# Tuning a minibinder against a Lachnospiraceae DUF2577 family protein

The target is a DUF2577 family protein from Lachnospiraceae.

Target sequence: MSAEAARIIKGISGRKSAGGLSVMLGTVKNISPLTIKFDEIGFDISSGLWVNDMLLDCKREGSISSSGTNLPDAKIDLKGSLIVGDRVAGVPAGGSQFVVMCKVVGS

Starting binder: SSAEEELKLRFEEIKKEVYEAEKKGENPMIGILYRVLRVAKAVKNEDYRKEIIKMINDTADLVNAPGGMSPDEFLEKVAKIINLLIEAFSQ

In silico complex, binder last:
Amino acid sequence: MSAEAARIIKGISGRKSAGGLSVMLGTVKNISPLTIKFDEIGFDISSGLWVNDMLLDCKREGSISSSGTNLPDAKIDLKGSLIVGDRVAGVPAGGSQFVVMCKVVGS
Amino acid sequence: SSAEEELKLRFEEIKKEVYEAEKKGENPMIGILYRVLRVAKAVKNEDYRKEIIKMINDTADLVNAPGGMSPDEFLEKVAKIINLLIEAFSQ
């Protein structure tokens, strides 16, 4: 019998009871649909993912200026950089969701 | 036991969460399995811990498979996991 066990079990609800953020490293397992397997979680995460939009295909607009040349209203299509096998850093959020913050590489 | 009472209460909350999410067109299943996994990792008995984590991983594989898993089917799997957690914390 353990009051400690009861406290740990209450964490299933996702109610705040303890702990700070724990950054998790993961690997991209699939792109469509986006699927991440974090090292400390033994299964694939394929739902509830929030992804830094710089890792996805995105469009940027603005002006470009260089040496007396100006390109107002320029539009740039940026291709997403994630591929299967990439390493990412992420955090759990909101009890049932995960934020993928950035692509990482070993040094 | 206090652990048994808490686990039964958490399962009732999981049922409500799953059906409410279904009404919204959301899928909370992977997130629920993550939260249950955190509890499973706290199980002291190694044999129970390994068996429960395997059940969680197997369930997640089914949720991630094409077609996914219906709410009722998912809750049936979670009920079995919860029952084994009750056994494990009663040791």

All structures and binding changes here are computer predictions, not lab measurements.

## Candidate 1

Adding Arg10Phe + Pro28Ile + Asn83Asp to the starting binder should make binding tighter. In helix 1, Arg10 lay against the target's Ile9, Lys10 and Ile12, whereas Phe10 rests on its Ser13. Binder Glu17 also gains a salt bridge to target Arg15. Removing a positive charge near this basic stretch may help, but no swap is tested alone, and positions 28 and 83 make no lasting contact. This becomes the baseline.

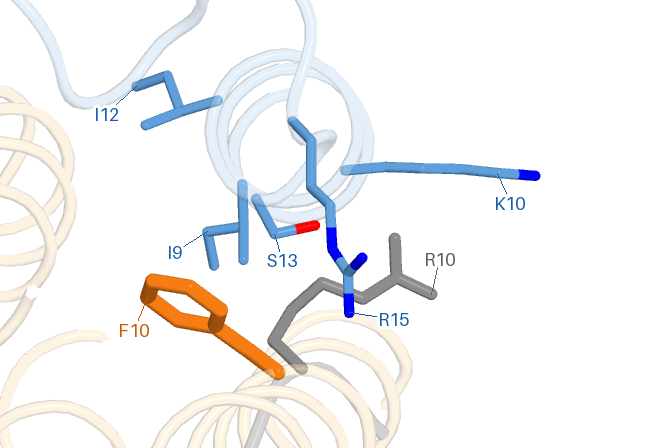
Arg10Phe near target Ile9, Lys10, Ile12, Ser13 and Arg15, with the old side chain gray, the new one orange and target residues blue. In every panel, a dashed line is a polar contact in that particular model; the description keeps to bonds found in a majority of the models.

## Candidate 2

As a result of Arg38Lys + Lys50Glu + Asn57Phe, predicted affinity is lost. In helix 2, Lys38 keeps arginine's contact with target Ile12 but lets go of Ala18. In helix 3, Phe57 adds target Phe43 to the Gly42 contact, while binder Ile56 loses Phe43. Position 50 stays off the interface. The contacts reveal no clear culprit, and the baseline stands.

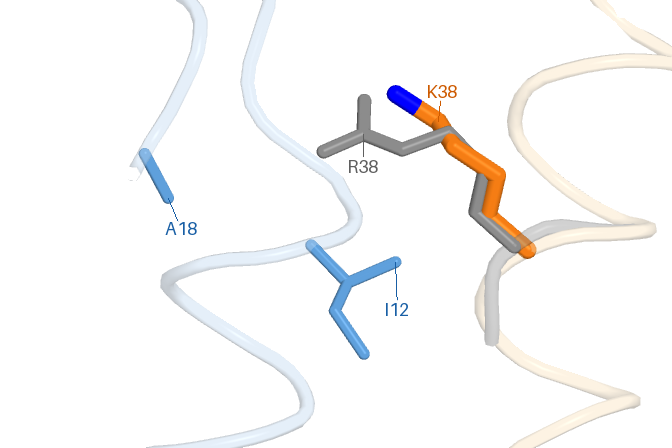
Arg38Lys beside target Ile12 and Ala18.

## Candidate 3

Predicted binding with Phe10Ser + Ile30Asn + Ala60Phe worsens sharply, and no reliable complex emerges. In the baseline, these positions touch the target's Ser13, Ile45 and Phe43, respectively. Asparagine may suit the greasy Ile45 poorly, and phenylalanine may not fit where alanine did, but both are guesses without a dependable structure.

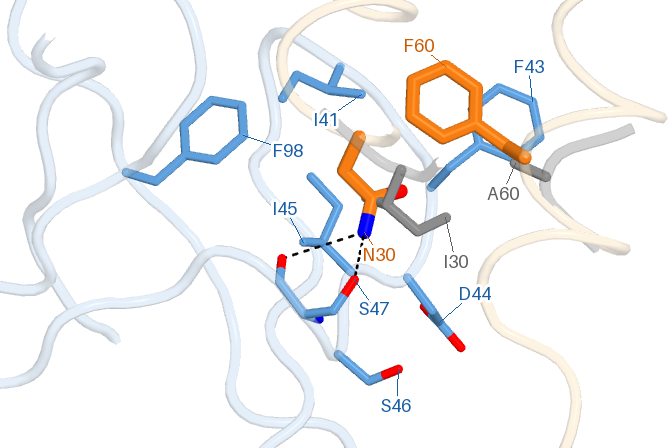
Ile30Asn and Ala60Phe with target Ile41, Phe43, Ile45 and Phe98.

## Candidate 4

The modelled affinity of Leu7Arg + Arg35Ala + Val39Phe comes out far behind the baseline. Arg7 gives up leucine's hydrophobic contact with target Ile9. Ala35 touches target Ile12 and Arg15 but cannot replace arginine's hydrogen bond to the Ser13 backbone. Phe39 spreads beyond target Ile12 to Arg7, Ile8 and Gly11, and the binder shifts, perhaps to accommodate the ring.

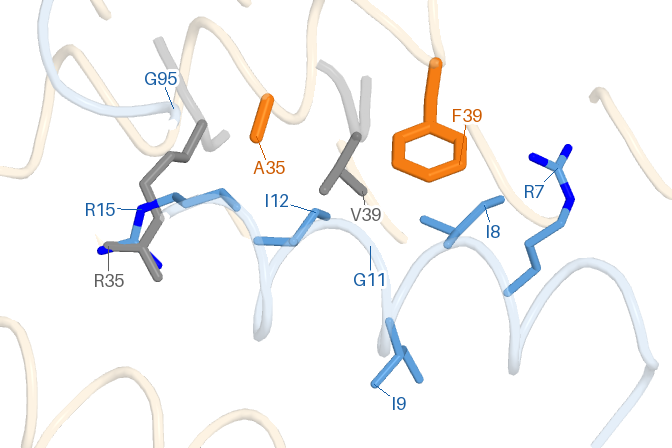
Arg35Ala and Val39Phe among target Arg7, Ile8, Gly11, Ile12 and Arg15.

## Candidate 5

Ser2His + Phe10Tyr + Leu33Met is predicted to be affinity-neutral. His2, like serine, only grazes the start of the target's helix. Tyr10 still meets target Ser13, and Met33 still meets Phe43, so these similar side chains seem to do the same jobs. Binder Glu17 loses its salt bridge to target Arg15 with no evident net cost. The swaps are not kept.

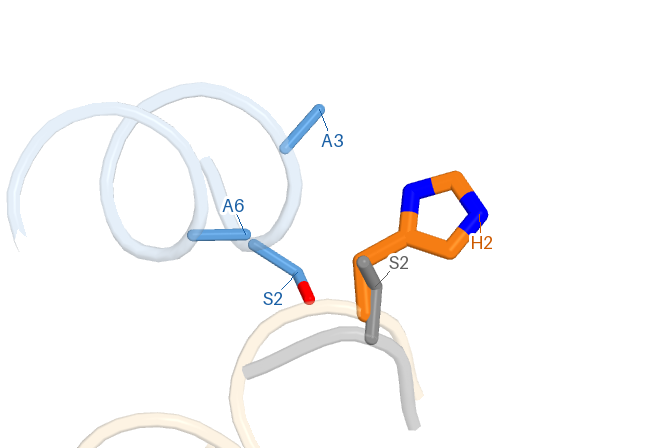
Ser2His near target Ser2, Ala3 and Ala6.

## Candidate 6

Computed binding by Ser2Thr + Glu6Arg + Ile56Val resembles that of the baseline. Thr2 remains peripheral, and the smaller Val56 still reaches target Phe43. Arg6 keeps glutamate's contacts with the target's Ala6, Ile9 and Lys10, despite putting like charges together at Lys10. Charge at this position apparently matters little. The baseline is unchanged.

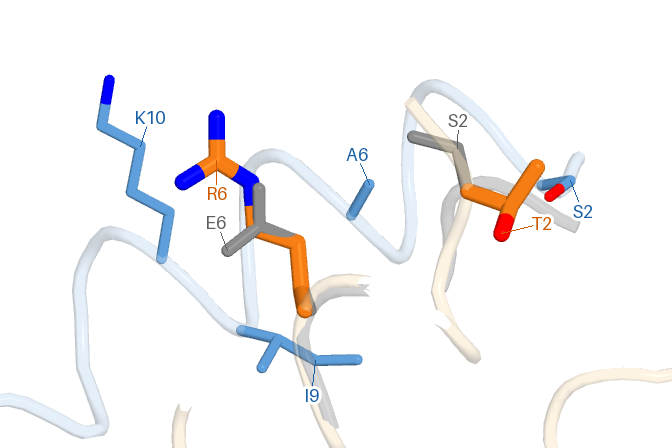
Glu6Arg and Ser2Thr facing target Ser2, Ala6, Ile9 and Lys10.

## Candidate 7

Adding Ala3Val + Glu6Thr + Arg38Lys should leave binding about the same. Val3 settles onto the target's Ala5, Ala6 and Ile9, which alanine only brushed, while the shorter Thr6 retains just Lys10. Lys38 trades arginine's packing for a hydrogen bond to the target's Ile12 backbone. Gains and losses may cancel, and nothing carries forward.

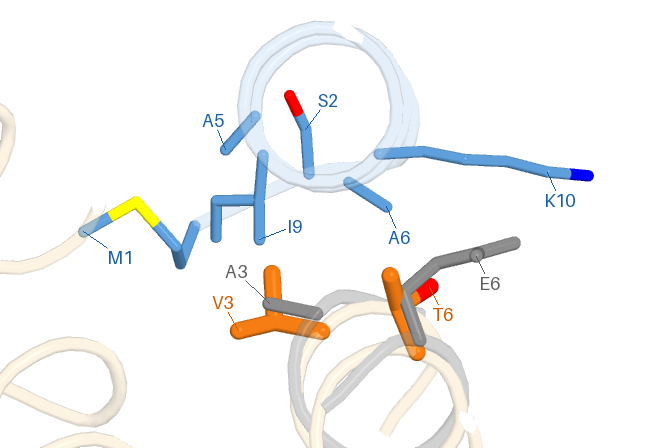
Ala3Val and Glu6Thr along target Ala5, Ala6, Ile9 and Lys10.

## Candidate 8

With Glu13Met + Gly31Asn + Lys41Arg, much of the predicted affinity is lost. Met13 touches target Arg15 but cannot form glutamate's salt bridge. Arg41 preserves lysine's hydrogen bond to the target's Glu40 backbone. Asn31 hydrogen-bonds to the backbone of target Ser96, which glycine only skimmed, yet binder Asn27 loses its hold on target Ser47. Crowding at position 31 or the missing charge pair could be responsible.

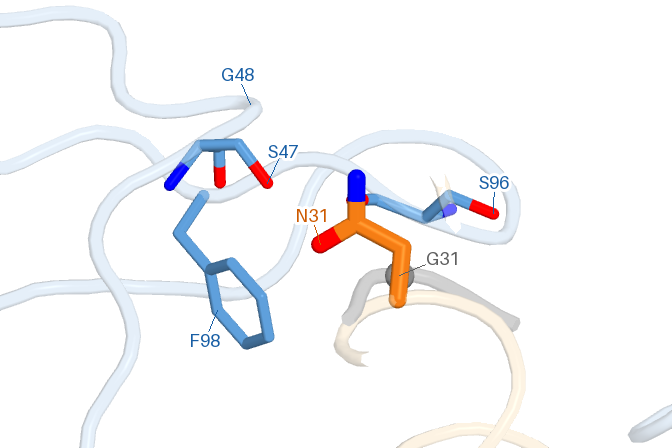
Gly31Asn near target Ser47, Gly48, Ser96 and Phe98.

## Candidate 9

Modelled binding with Phe10Tyr + Tyr34Met + Leu37Tyr falls steeply, leaving no trustworthy docking arrangement. Tyr10 was tolerated in candidate 5, so suspicion falls on helix 2. There, Tyr34 nestled against the target's Ile41, Pro92 and Phe98, and Leu37 against Ile41 and Phe43. Removing one ring and adding another probably spoils the fit to this hydrophobic patch.

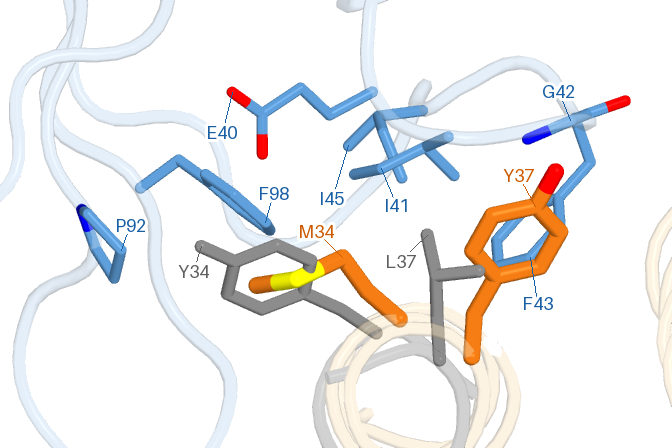
Tyr34Met and Leu37Tyr with target Ile41, Phe43, Pro92 and Phe98.

## Candidate 10

The predicted affinity of Glu26Phe + Ile30Leu + Asn57Phe comes out ahead of the baseline. Loop residue Glu26 had no lasting partner, whereas Phe26 reaches target Trp50. Leu30 adds target Phe43 to isoleucine's Ile45 contact, and Phe57 covers Phe43 as well as Gly42. Binder Asn27 also gains a backbone hydrogen bond with target Gly48.

Burying more hydrophobic surface is a plausible explanation, though the credit belongs to the set: Phe57 made the same contacts in candidate 2, which fell behind. This is the new baseline.

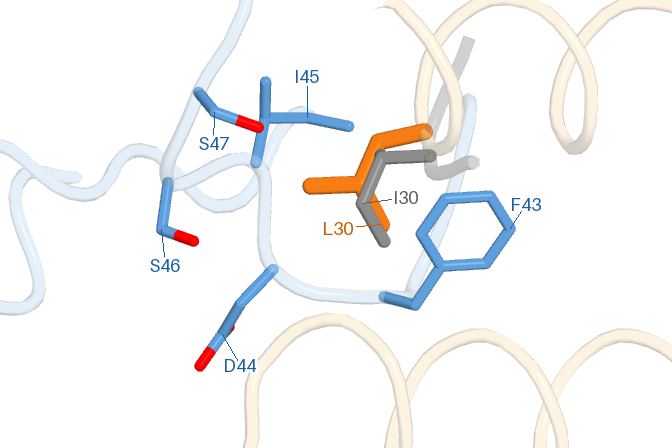
Ile30Leu against the target loop from Phe43 to Ser47.

## Candidate 11

Phe10Tyr + Leu30Asn + Ala42Ser is computed to reduce affinity. Tyr10 adds target Ile9 to its Ser13 contact, and Ser42, like alanine, hardly reaches Ile8. Asn30 stays against target Phe43 and Ile45 and hydrogen-bonds to Ser47, but binder Asn27 loses its backbone bond with Gly48. The new bonds may not repay the cost of taking a polar group out of water. The baseline stays.

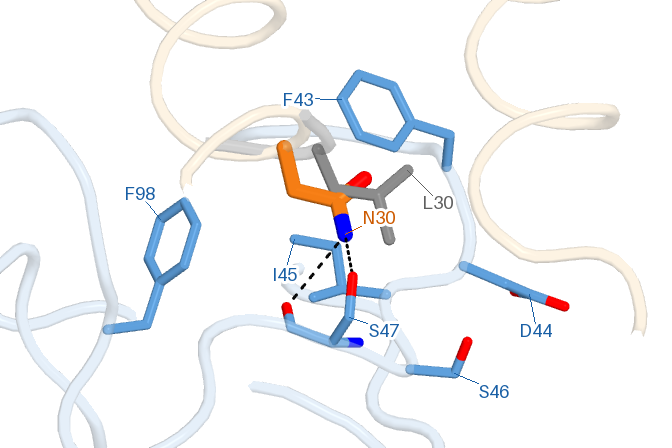
Leu30Asn beside target Phe43, Ile45 and Ser47.

## Candidate 12

Predicted binding by Ala3Lys + Leu7Gly + Arg38Glu trails the baseline by a wide margin. Lys3 merely brushes target Ser2, Gly7 loses leucine's contact with Ile9, and Glu38 loses arginine's contact with Ile12. Both target isoleucines lose cover, which likely explains the drop. Glycine may also loosen the binder's first helix.

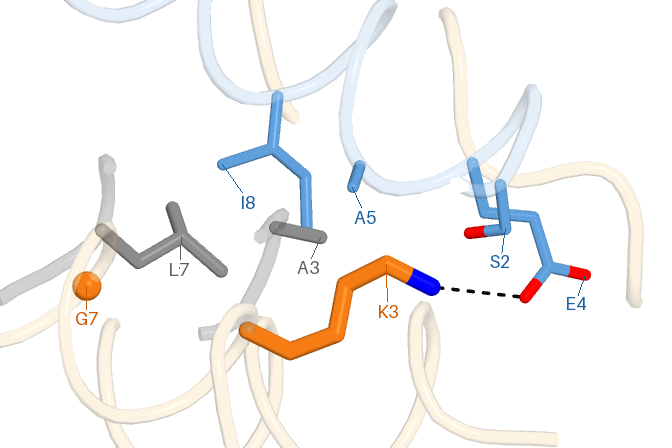
Ala3Lys and Leu7Gly near target Ser2, Glu4, Ala5 and Ile8, with the old binder overlaid on the new pose.

## Candidate 13

Adding Glu20Asp + Leu30Tyr + Phe57Ile should make binding weaker. The shorter Asp20 loses glutamate's salt bridge to target Arg15, and Ile57 scarcely reaches Gly42 and Phe43, which the ring covered. Tyr30 extends along the target loop from Phe43 to Ser47 and hydrogen-bonds to Ser46, but the bond between binder Asn27 and target Gly48 disappears. Tyrosine's wider footprint does not appear to offset these losses.

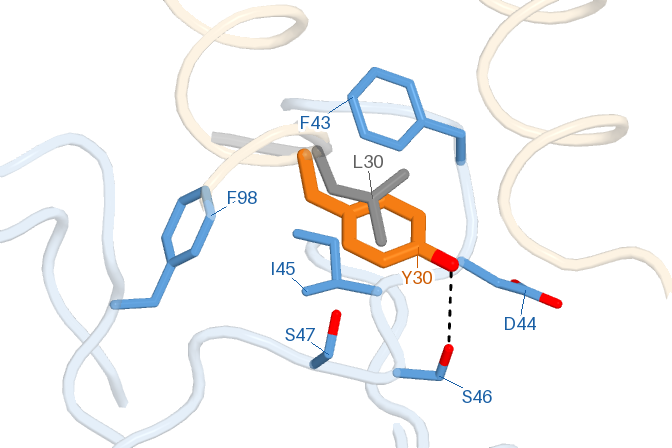
Leu30Tyr along target Phe43 to Ser47, with Phe98 also shown.

## Candidate 14

As a result of Ile32Leu + Arg35Pro + Asn64Tyr, predicted affinity drops heavily, and the binder finds no convincing placement. Ile32 was marginal, but Arg35 hydrogen-bonded to target Ser96 and the backbone of Ser13 and Gly14. Asn64 bonded to target Ser46 and the Asp44 backbone. Both polar anchors are replaced at once, and proline probably distorts helix 2.

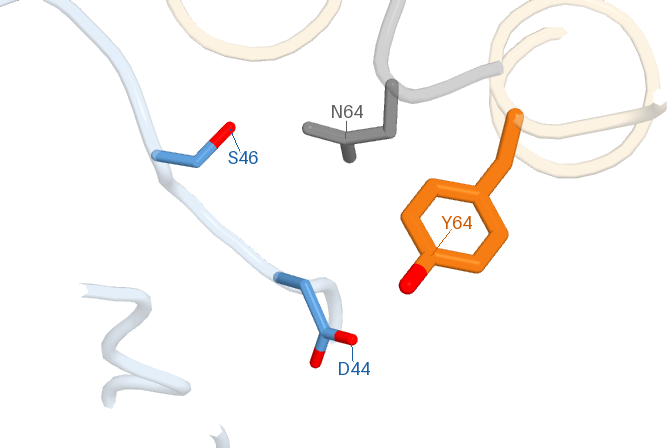
Asn64Tyr with target Asp44 and Ser46.

## Candidate 15

Computed binding with Leu30Gln + Gly31Ala + Ala42Arg worsens greatly. Gln30 hydrogen-bonds along target Asp44, Ser46 and Ser47 but abandons Phe43. Ala31 presses on target Ser96 and Phe98, which glycine only grazed, and Arg42 reaches Ile8 more fully than alanine did. Binder Asn27 again loses its bond to target Gly48. Together with candidate 8, this suggests little room at position 31, although uncovering Phe43 could also be costly.

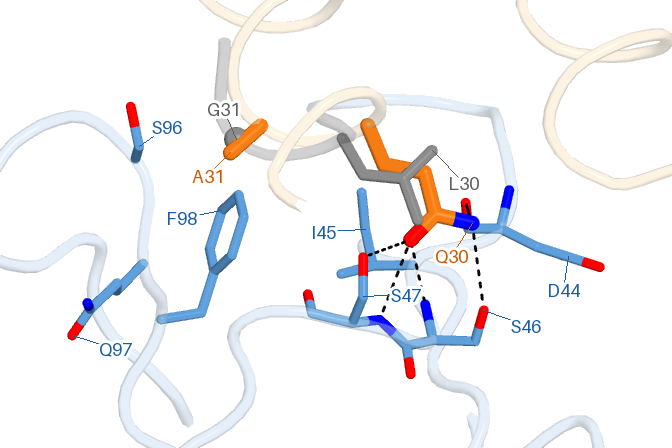
Leu30Gln and Gly31Ala near target Asp44 to Ser47, Ser96 and Phe98.

## Candidate 16

The modelled affinity of Leu30Ile + Val39Ala + Ala60Gln comes out far behind, with no credible bound structure. Ile30 served in the earlier baseline, so the other swaps are likelier causes. Ala39 offers less surface than valine to target Ile9 and Ile12, while Gln60 puts a long polar side chain where alanine met Phe43. Candidate 3 also enlarged position 60 and lost its pose.

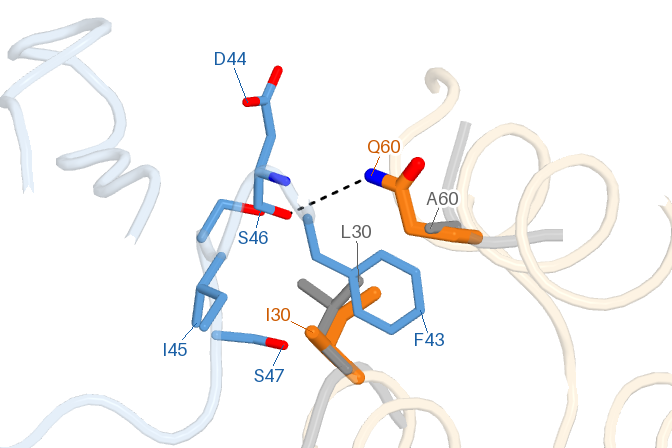
Leu30Ile and Ala60Gln with target Phe43 to Ser47.

## Candidate 17

Leu30Glu + Arg38Lys + Phe89Met is expected to reduce affinity. Glu30 keeps target Ile45 and hydrogen-bonds to Ser46 and Ser47, but gives up Phe43. Lys38 retains target Ile12, while Met89 in helix 4 keeps Ile9 and loses Ala5. Again, polar bonds seem a poor trade for hydrophobic cover.

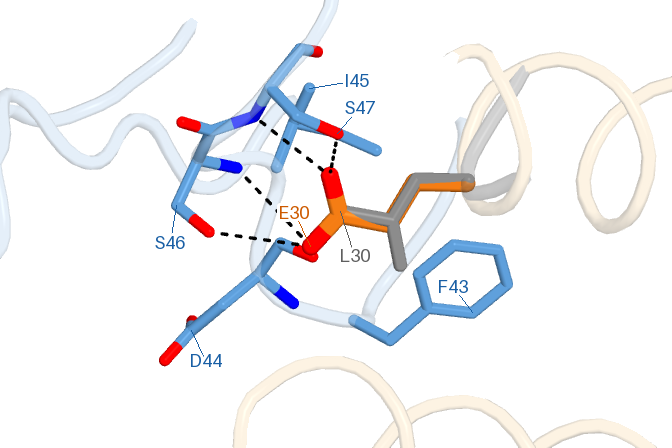
Leu30Glu beside target Phe43, Ile45, Ser46 and Ser47.

## Candidate 18

Predicted binding by Ala3Leu + Leu30Glu + Arg38Lys trails the baseline. Leu3 makes fuller contact than alanine with target Ala5, Ala6 and Ile9, while Lys38 only skims Ile8 and Ile12. Glu30 again trades target Phe43 for bonds to Ser46 and Ser47. Lys38 appeared in the neutral candidate 7, making glutamate the stronger suspect.

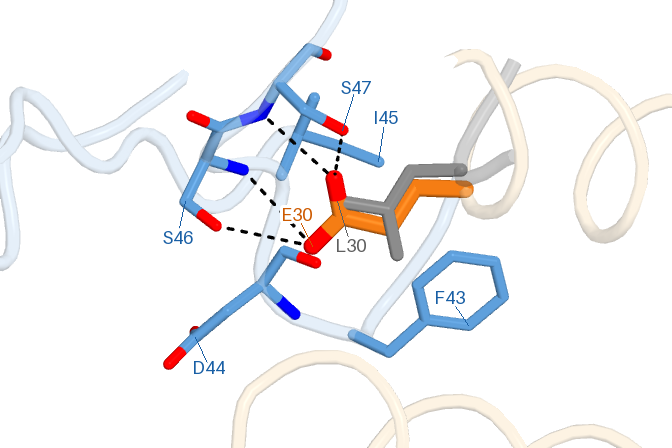
Leu30Glu with the target loop from Phe43 to Ser47.

## Candidate 19

Adding Asn64Val + Phe89Val + Gln91Leu should weaken binding. Val64 cannot make asparagine's hydrogen bonds to target Asp44 and Ser46, and Val89 falls short of Ala5 and Ile9, which phenylalanine reached. Leu91 loses only a faint contact with target Met1, so the first two swaps probably matter more.

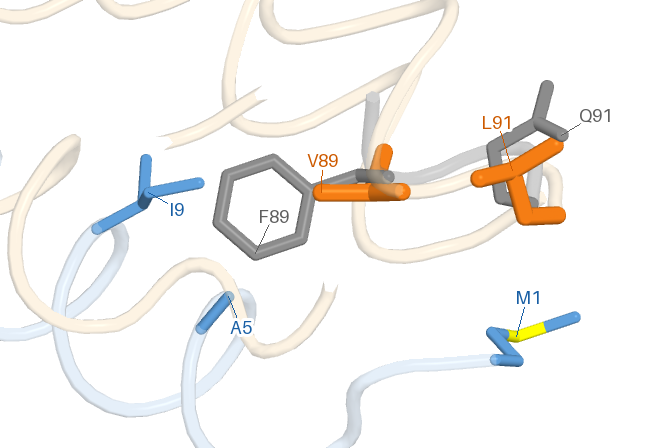
Phe89Val and Gln91Leu near target Met1, Ala5 and Ile9.

## What this target wants

The best design is candidate 10, carrying Arg10Phe + Glu26Phe + Pro28Ile + Ile30Leu + Asn57Phe + Asn83Asp. It is predicted to bind far better than the starting binder, with a confidently modelled interface.

Final binder: SSAEEELKLFFEEIKKEVYEAEKKGFNIMLGILYRVLRVAKAVKNEDYRKEIIKMIFDTADLVNAPGGMSPDEFLEKVAKIIDLLIEAFSQ

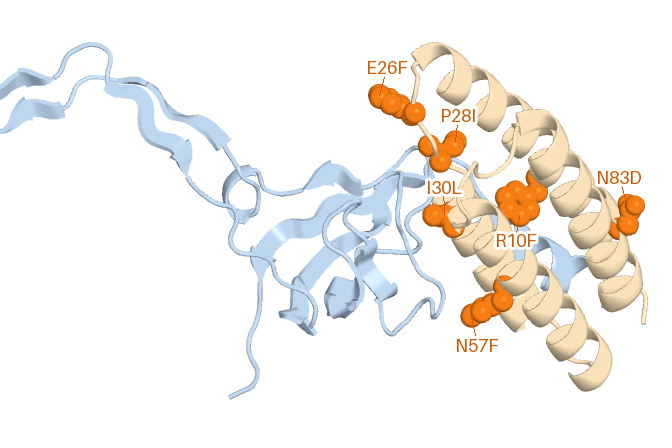
The whole final complex, with the target pale blue, the binder pale orange and side chains that differ from the start as orange spheres.

Since the swaps came in groups, preferences at single positions are inferences. The predictions favor hydrophobic cover in two main areas. Binder Leu30, Leu33, Tyr34, Leu37, Phe57 and Ala60 fit the patch around target Ile41, Phe43, Ile45 and Phe98, with Phe26 extending to Trp50. Binder Leu7, Val39, Phe89 and the long side chain of Arg38 cover the target's Ile9 and Ile12, with an aromatic at position 10 against Ser13.

They also favor keeping the binder's polar anchors: Arg35 for target Ser13, Gly14 and Ser96, Asn64 for Asp44 and Ser46, the Asn27 backbone for Gly48, and glutamates in helix 1 for Arg15. Binder positions 2 and 6 look tolerant.

On the binder, the predictions argue against polar residues at position 30, anything larger than Gly31 or Ala60, resizing Val39, losing Leu7 or Tyr34, and proline within helix 2. Extra hydrogen bonds to the target's Asp44 to Ser47 loop never come with a predicted gain when they replace Leu30.